# How a nanobody fits an O-methyltransferase

The starting design is a nanobody that lays all three of its CDR loops across a mostly helical face of an O-methyltransferase from Streptosporangiales.

Target sequence: MEVGSGCGVSGVYLMRGMPKDAVLTSVDIEPEHQRLAKQAYREAGLSGFRTRMIIGPALEVLPRLTDGAYDMVFCDAAKREYPEYLVDALRLLRPGGVVAFDNALWHDRVADPDRRDPDTEAIREVHRMIREDDRLVPLLIPVGDGLLCAVRRD

Starting nanobody: QVQLQESGGGLVQTGGSLRLSCKASGRTSDLLSMAWSRQAPGKQREFVASILLRIGIPYYSGSVKGRFTVSRDNAKETVYLQMNDLKPEDSAVYYCAARRYYGPPHSPDGYDYWGRGTQVTVSS

Backbone model:
């Protein structure tokens, strides 16, 4: 699963790592992002993969999705919603599934205690939630603007 | 368990203001966020605003952004919804809701606890 389709760049990378019978479910509030994403999938030769495009606010869509049905949840939408996405992801993932948050270093702002803007605070909060949750095995990959991963242990 | 009690609803003229309150009681330390939703007769319940309780980060639906302000007072375990420039379309029952950090599977609407609601009526 992907939260925040963008122009389809992360969806393309996710599908290249998937078995051909796997499904990418993509949630974005903006229909134009999903239209561009479908075009990007076609241009990348990924039309043979199963995709499910859902238009809507992530906080309204994610609660309706099936418990334990997902292997991976990738979050790259509104940064200030990341703490809410973690709670959804824990319900959606099977045991051993992975949640990932893009921009986890947020231009090095997360480490600066003087940075109190809402996006920085929310990303900092999701780091704390993962660190304090015994059900999760955390991993921070310092690639790009940081990728914060957590494996659902149970 | 958490109980939510809304207050502050009532009748107001178009262009007016109201402030709703939602007091949480019980095991409130486990709460991640609190939110306001509303439901007009014959319509689906719709999201209005939410706030992360620990860090105070608000989120608003597009229909209320710029007119409504959500805030929290963690010492009183209370969340407020300040509603300004009210329109007849804002008339609804307003519900307080809360979501936990950790716990059993959530309901399909994403909130674990709901209040009984408070009526807001905006007259022409």
């Amino acid at each position: 699963m992907e939260v925040g389709s963008g122009c389809g760049v992360s969806g393309v990378y996710l599908m290249r790592g998937m078995p051909k019978d796997a499904v990418l479910t993509s949630v974005d509030i903006e229909p134009e992002h999903q239209r561009l994403a479908k075009q990007a999938y076609r241009e990348a030769g990924l039309s043979g993969f199963r995709t499910r495009m859902i238009i809507g606010p992530a906080l309204e869509v994610l609660p309706r999705l099936t418990d334990g049905a997902y292997d991976m949840v990738f979050c790259d939408a509104a940064k200030r919603e990341y703490p809410e996405y973690l709670v959804d992801a824990l319900r959606l993932l099977r045991p051993g599934g992975v949640v990932a948050f893009d921009n986890a270093l947020w231009h090095d702002r997360v480490a600066d205690p003087d940075r109190r803007d809402p996006d920085t605070e929310a990303i900092r909060e999701v780091h704390r939630m993962i660190r304090e949750d015994d059900r999760l095995v955390p991993l921070l990959i310092p690639v790009g603007d940081g990728l914060l991963c957590a494996v659902r242990r149970d | 368990q958490v109980q939510l009690q809304e207050s502050g609803g009532g009748l107001v003229q178009t262009g007016g203001s109201l402030r709703l309150s939602c007091k949480a009681s019980g095991r409130t330390s486990d709460l991640l966020s609190m939110a306001w939703s509303r439901q007009a007769p014959g319509k689906q319940r719709e999201f209005v605003a939410s706030i992360l309780l620990r860090i105070g980060i608000p989120y608003y639906s597009g229909s209320v952004k710029g007119r409504f302000t959500v805030s929290r007072d963690n010492a009183k375990e209370t969340v407020y919804l300040q509603m300004n420039d009210l329109k007849p379309e804002d008339s609804a029952v307003y519900y307080c809701a809360a979501r936990r950090y950790y716990g059993p599977p959530h309901s399909p609407d994403g909130y674990d606890y709901w209040g009984r609601g408070t009526q807001v009526t905006v007259s022409s």

Every structure and effect described here is a prediction, with no binding measurements behind it. Residues are numbered sequentially along each chain, not by an antibody scheme.

In CDR1, L32 rests on the target's P83, E84, V87 and M129, and S33 hydrogen-bonds to E84. CDR2 runs along the target's R80 to E84 and P118 to R128, with R54 forming a salt bridge to E125. In CDR3, R99 pairs with the target's E84 and D88, while Y101 and Y102 reach toward M129, D133 and R135. Each step mutates the incumbent, the best design so far, and is judged against it.

## The hydrophobic contacts and their surroundings

What do I55W in CDR2 and P108T in CDR3 do? The design ranks far worse. I55 lies against the target's E121 and E125, while P108 only grazes P63 and R64. Tryptophan may be too bulky beside that helix, but the variant has no reliable pose in which to check.

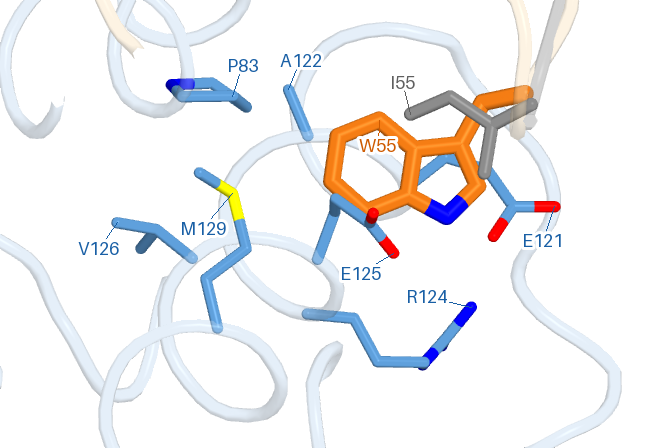
I55W overlaid on the earlier pose near the target's E121 and E125, with the old side chain gray, the new one orange and target residues blue. Here and below, any dashes link polar atoms that lie close in one sampled model; some don't hold up in repeat predictions, and the text doesn't count them.

How about L32F in CDR1 with D109G in CDR3? Predicted affinity is higher, and this becomes the incumbent. F32 covers the same target residues as leucine did, and position 109 still just brushes P63. Elsewhere, the binder's Y59 gains a hydrogen bond to the backbone of R80 and contact with E84, while I55 loses E121 and Y102 loses D133. Shedding a negative charge near an acidic surface may help, though neither mutation is tested alone.

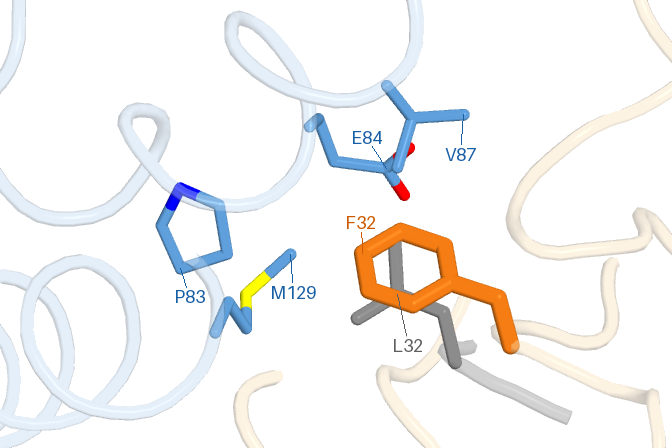
L32F among the target's P83, E84, V87 and M129.

What follows from I57T in CDR2, plus G103F and G109R in CDR3? A large predicted loss, with no dependable placement on the target. I57 supplies nonpolar contact with the target's P118 and A122, which the smaller, polar threonine may serve poorly. Replacing the glycines, which have little or no contact, could also disturb the loop.

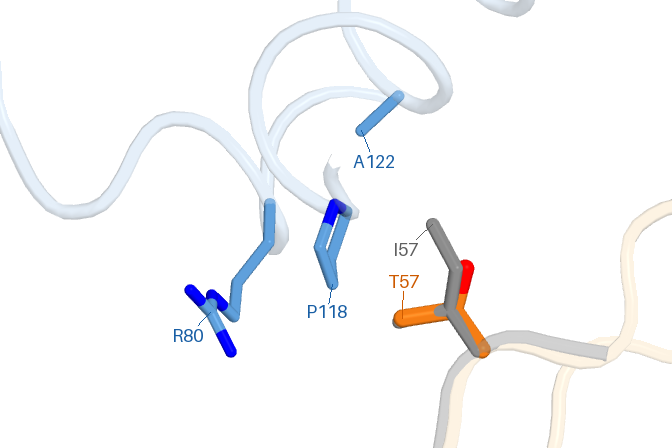
I57T overlaid on the earlier pose beside the target's R80, P118 and A122.

## CDR3 and its neighbors

How does the design take Y101F and P105G? It ranks worse. F101 keeps tyrosine's contacts with the target's V87, L90, M129 and D133 and adds L86, but the hydrogen bond to D133 is gone. G105 gives up proline's faint contact with D67 and R91. The missing hydroxyl is a plausible cause, as is a floppier loop.

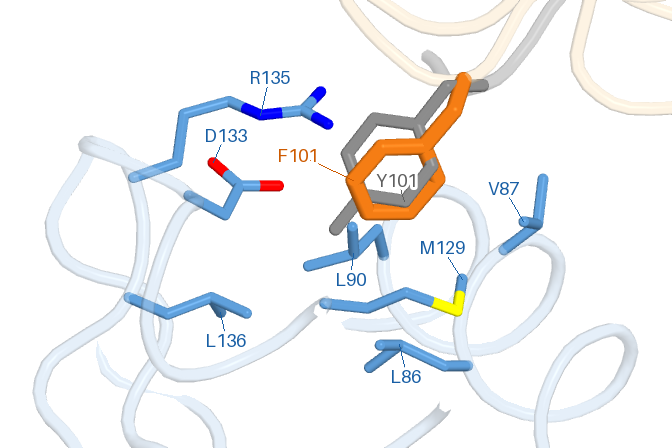
Y101F near the target's V87, L90, M129 and D133.

And Y102N with P105E? Predicted affinity is far lower, and the pose becomes uncertain. In the incumbent, Y102 leans on the target's L90 and R135 and hydrogen-bonds to R152. Asparagine offers less nonpolar surface, and E105 would bring an acid near the target's D67. Either could contribute.

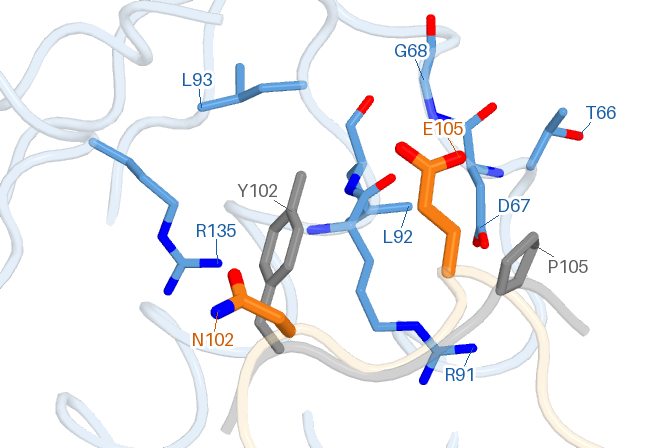
Y102N and P105E overlaid on the earlier pose near the target's D67, R91 and R135.

Where do I55R, Y101S and P105E leave the design? Far down the ranking, without a trustworthy pose. Arginine at 55 might be expected to suit the target's E125, but any benefit is hidden here. Serine removes the ring that covers V87, L90 and M129, and the glutamate at 105 is again a suspect.

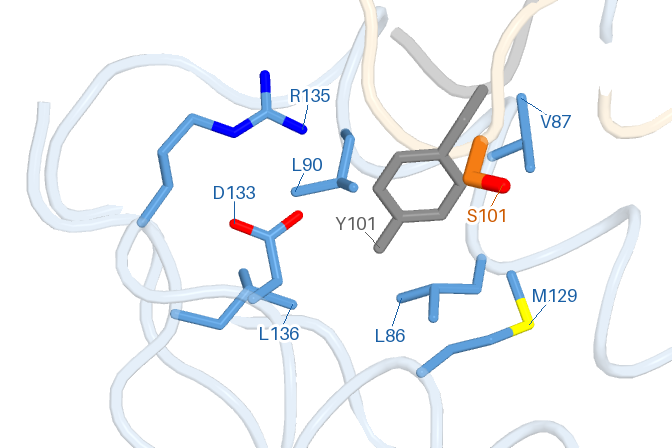
Y101S with the target's V87, L90, M129 and D133.

## Around the target's P83 and E125

What happens with F32L, R54L and G109A? The predicted loss is large, and no firm pose emerges. Leucine at 32 already fits in the starting design, so suspicion falls more on the other mutations. In particular, L54 cannot form arginine's salt bridge with the target's E125, even though it removes a like charge near R128.

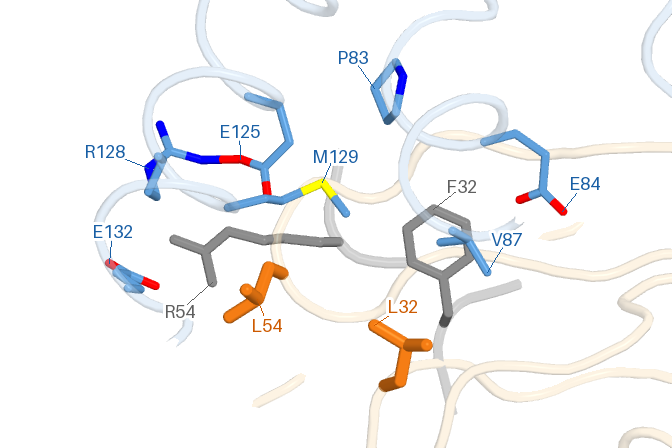
F32L and R54L near the target's P83, V87, E125 and R128.

What is the effect of L52V in CDR2 with Y101H? The variant ranks far worse and cannot be placed with confidence. Valine may fall short of the target's P83 and E84, which L52 touches. Histidine keeps a ring at 101, but a smaller, more polar one that may suit V87, L90 and M129 less well.

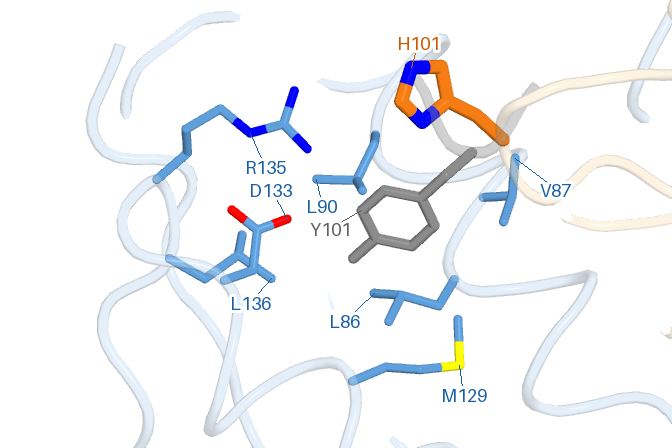
Y101H overlaid on the earlier pose near the target's V87, L90, M129 and D133.

How do L52K and the CDR3 mutation S107Q fare? Predicted affinity falls steeply, and the pose is unresolved. S107 only skims the target's R91, so L52 is the likelier source. Lysine could in principle pair with E84, but this spot beside P83 may need leucine's nonpolar shape.

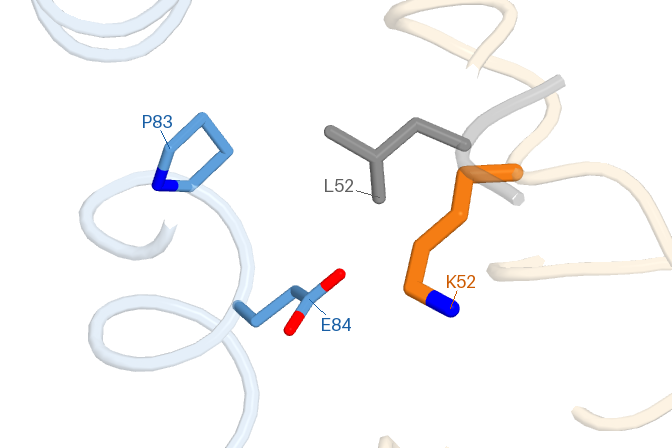
L52K beside the target's P83 and E84.

What about F32Y, R54K and I57F together? They bring a large predicted loss and no convincing pose. Tyrosine adds a polar group near the target's V87 and M129, lysine keeps the charge facing E125 but changes its geometry, and phenylalanine adds bulk by P118 and A122. Their effects cannot be separated.

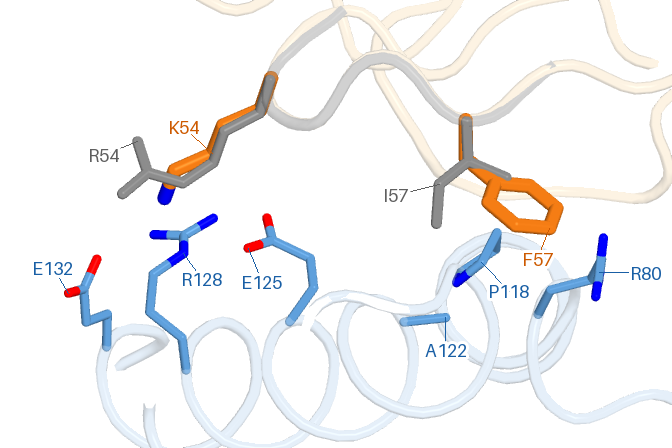
I57F and R54K overlaid on the earlier pose near the target's P118, A122, E125 and R128.

What if F32Y comes with S33G? The design ranks worse. Y32 still touches the target's V87 and M129 but leaves P83 and E84, and G33 loses serine's light contact with E84. The binder's Y102 also slips off R135. CDR1 appears less well seated.

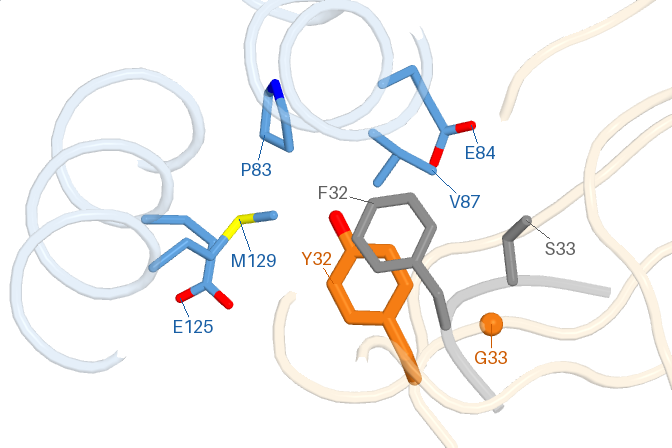
F32Y and S33G near the target's P83, E84, V87 and M129.

## The acidic patch and the loops around it

And if F32Y is paired with Y59E in CDR2? Predicted affinity is much lower, with no settled pose. The binder's Y59 lies against the target's L59, E81 and E84 and hydrogen-bonds to the backbone of R80. A glutamate there would probably be repelled by those acids, although F32Y may share the blame.

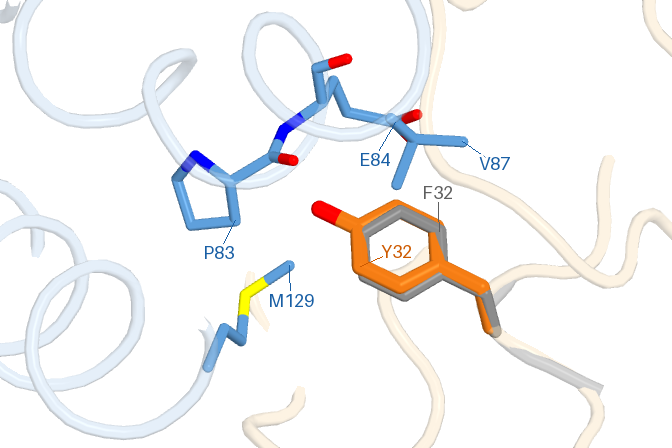
F32Y overlaid on the earlier pose among the target's P83, E84, V87 and M129.

What comes of Y59R with G103P? A predicted gain, making this the incumbent. R59 keeps contact with the target's L59 and E81 and forms a salt bridge with E84, while the bond to R80 disappears. A positive charge plausibly suits this acidic patch. P103 has no persistent contact, but could help by stiffening CDR3.

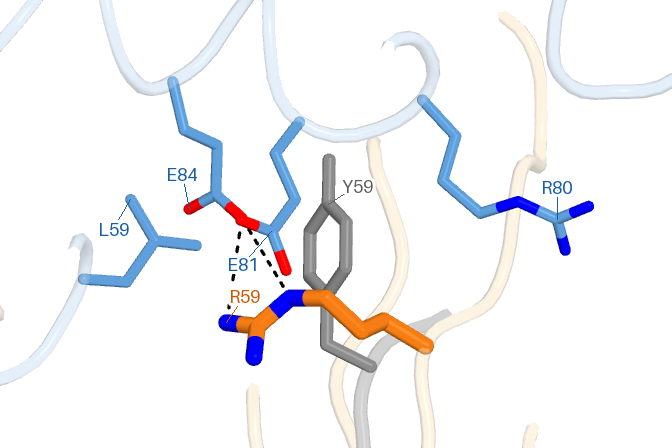
Y59R with the target's L59, R80, E81 and E84.

How does CDR2 respond to S50M, R54I and I55V? The design ranks far worse. M50 makes fuller contact with the target's E84 than serine did, and V55 still reaches E125. But I54 loses the salt bridge and only grazes E125 and R128, while L52 lets go of E84 and I57 of P118. The loop seems to loosen, consistent with R54 acting as an anchor.

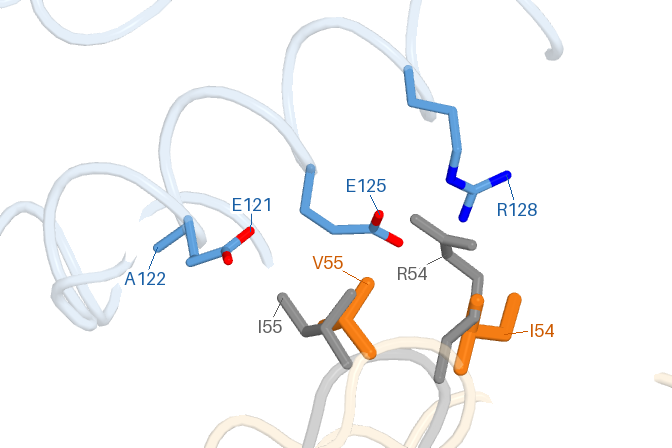
R54I and I55V facing the target's E121, A122, E125 and R128.

What do F32L, Y102P and G110M add up to? Predicted affinity is higher, and the variant takes over as incumbent. In CDR3, M110 reaches the target's L59, P63 and E84, where glycine merely brushed P63. P102 keeps contact with R135, and L32 retains P83, E84 and M129 but not V87. The binder's S33 and R99 regain hydrogen bonds to E84 and I55 returns to E121, though R59 loses its salt bridge. Methionine's added nonpolar contact is an appealing explanation, but it is not isolated.

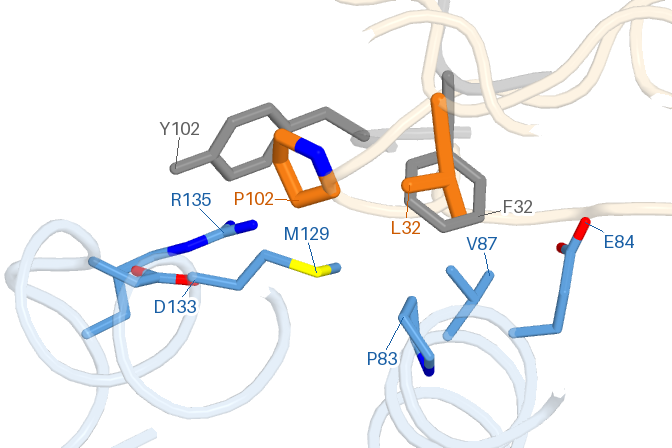
F32L and Y102P near the target's P83, E84, M129 and R135.

What changes with M34Q in CDR1 and P108S in CDR3? The ranking is about the same, so the incumbent stays. Neither position holds a steady contact before or after. The binder's R59 gains a salt bridge with the target's E81, without a clear predicted benefit.

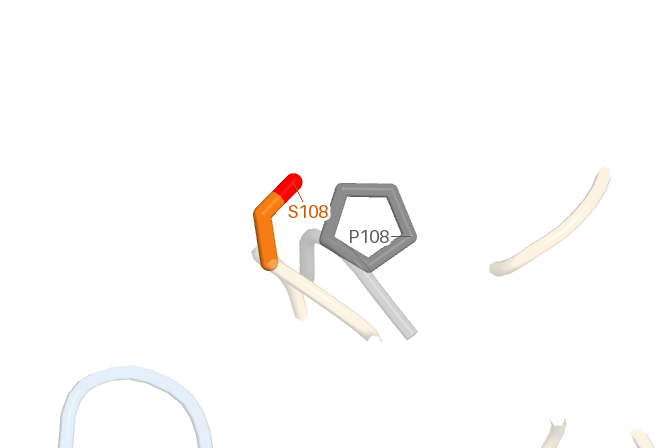
P108S, with no target residue close enough to be drawn.

## The whole interface

The best design carries Y59R, Y102P, G103P, D109G and G110M, with position 32 back at leucine. It ranks far better than the start, and its interface is predicted with confidence.

Final nanobody: QVQLQESGGGLVQTGGSLRLSCKASGRTSDLLSMAWSRQAPGKQREFVASILLRIGIPRYSGSVKGRFTVSRDNAKETVYLQMNDLKPEDSAVYYCAARRYPPPPHSPGMYDYWGRGTQVTVSS

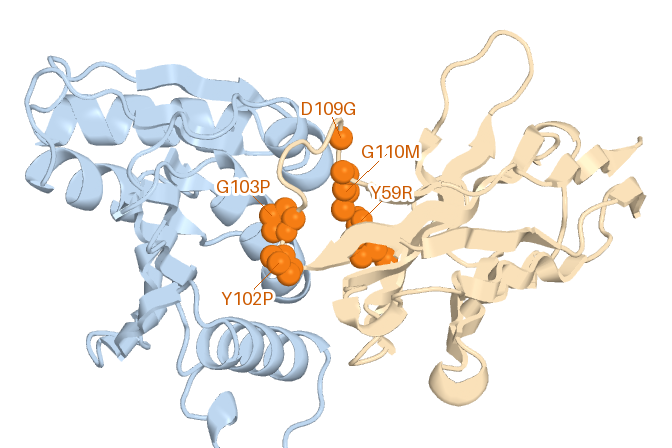
The final complex, with the target pale blue, the binder pale orange and side chains that differ from the start as orange spheres.

Since mutations always come in groups, preferences at single positions remain inferences. The predictions favor a binder that meets the target's acids with positive charges and hydrogen bonds: R99 at E84 and D88, R54 at E125, S33 at E84, and arginine at 59 beside E81.

They also favor well-sized nonpolar side chains: leucine or phenylalanine at 32 and leucine at 52 over the target's P83, isoleucines at 55 and 57 by E125 and P118, and methionine at 110 against L59 and P63. Tyrosine at 101 both covers the patch around V87, L90 and M129 and bonds to D133. Prolines fit at 102 and 103, as does glycine at 109.

The changes to avoid, by these predictions, are acids at binder positions 59 and 105, tyrosine at 32, and replacements for L52, R54, I55, I57 or Y101, all of which appear only in designs that rank worse.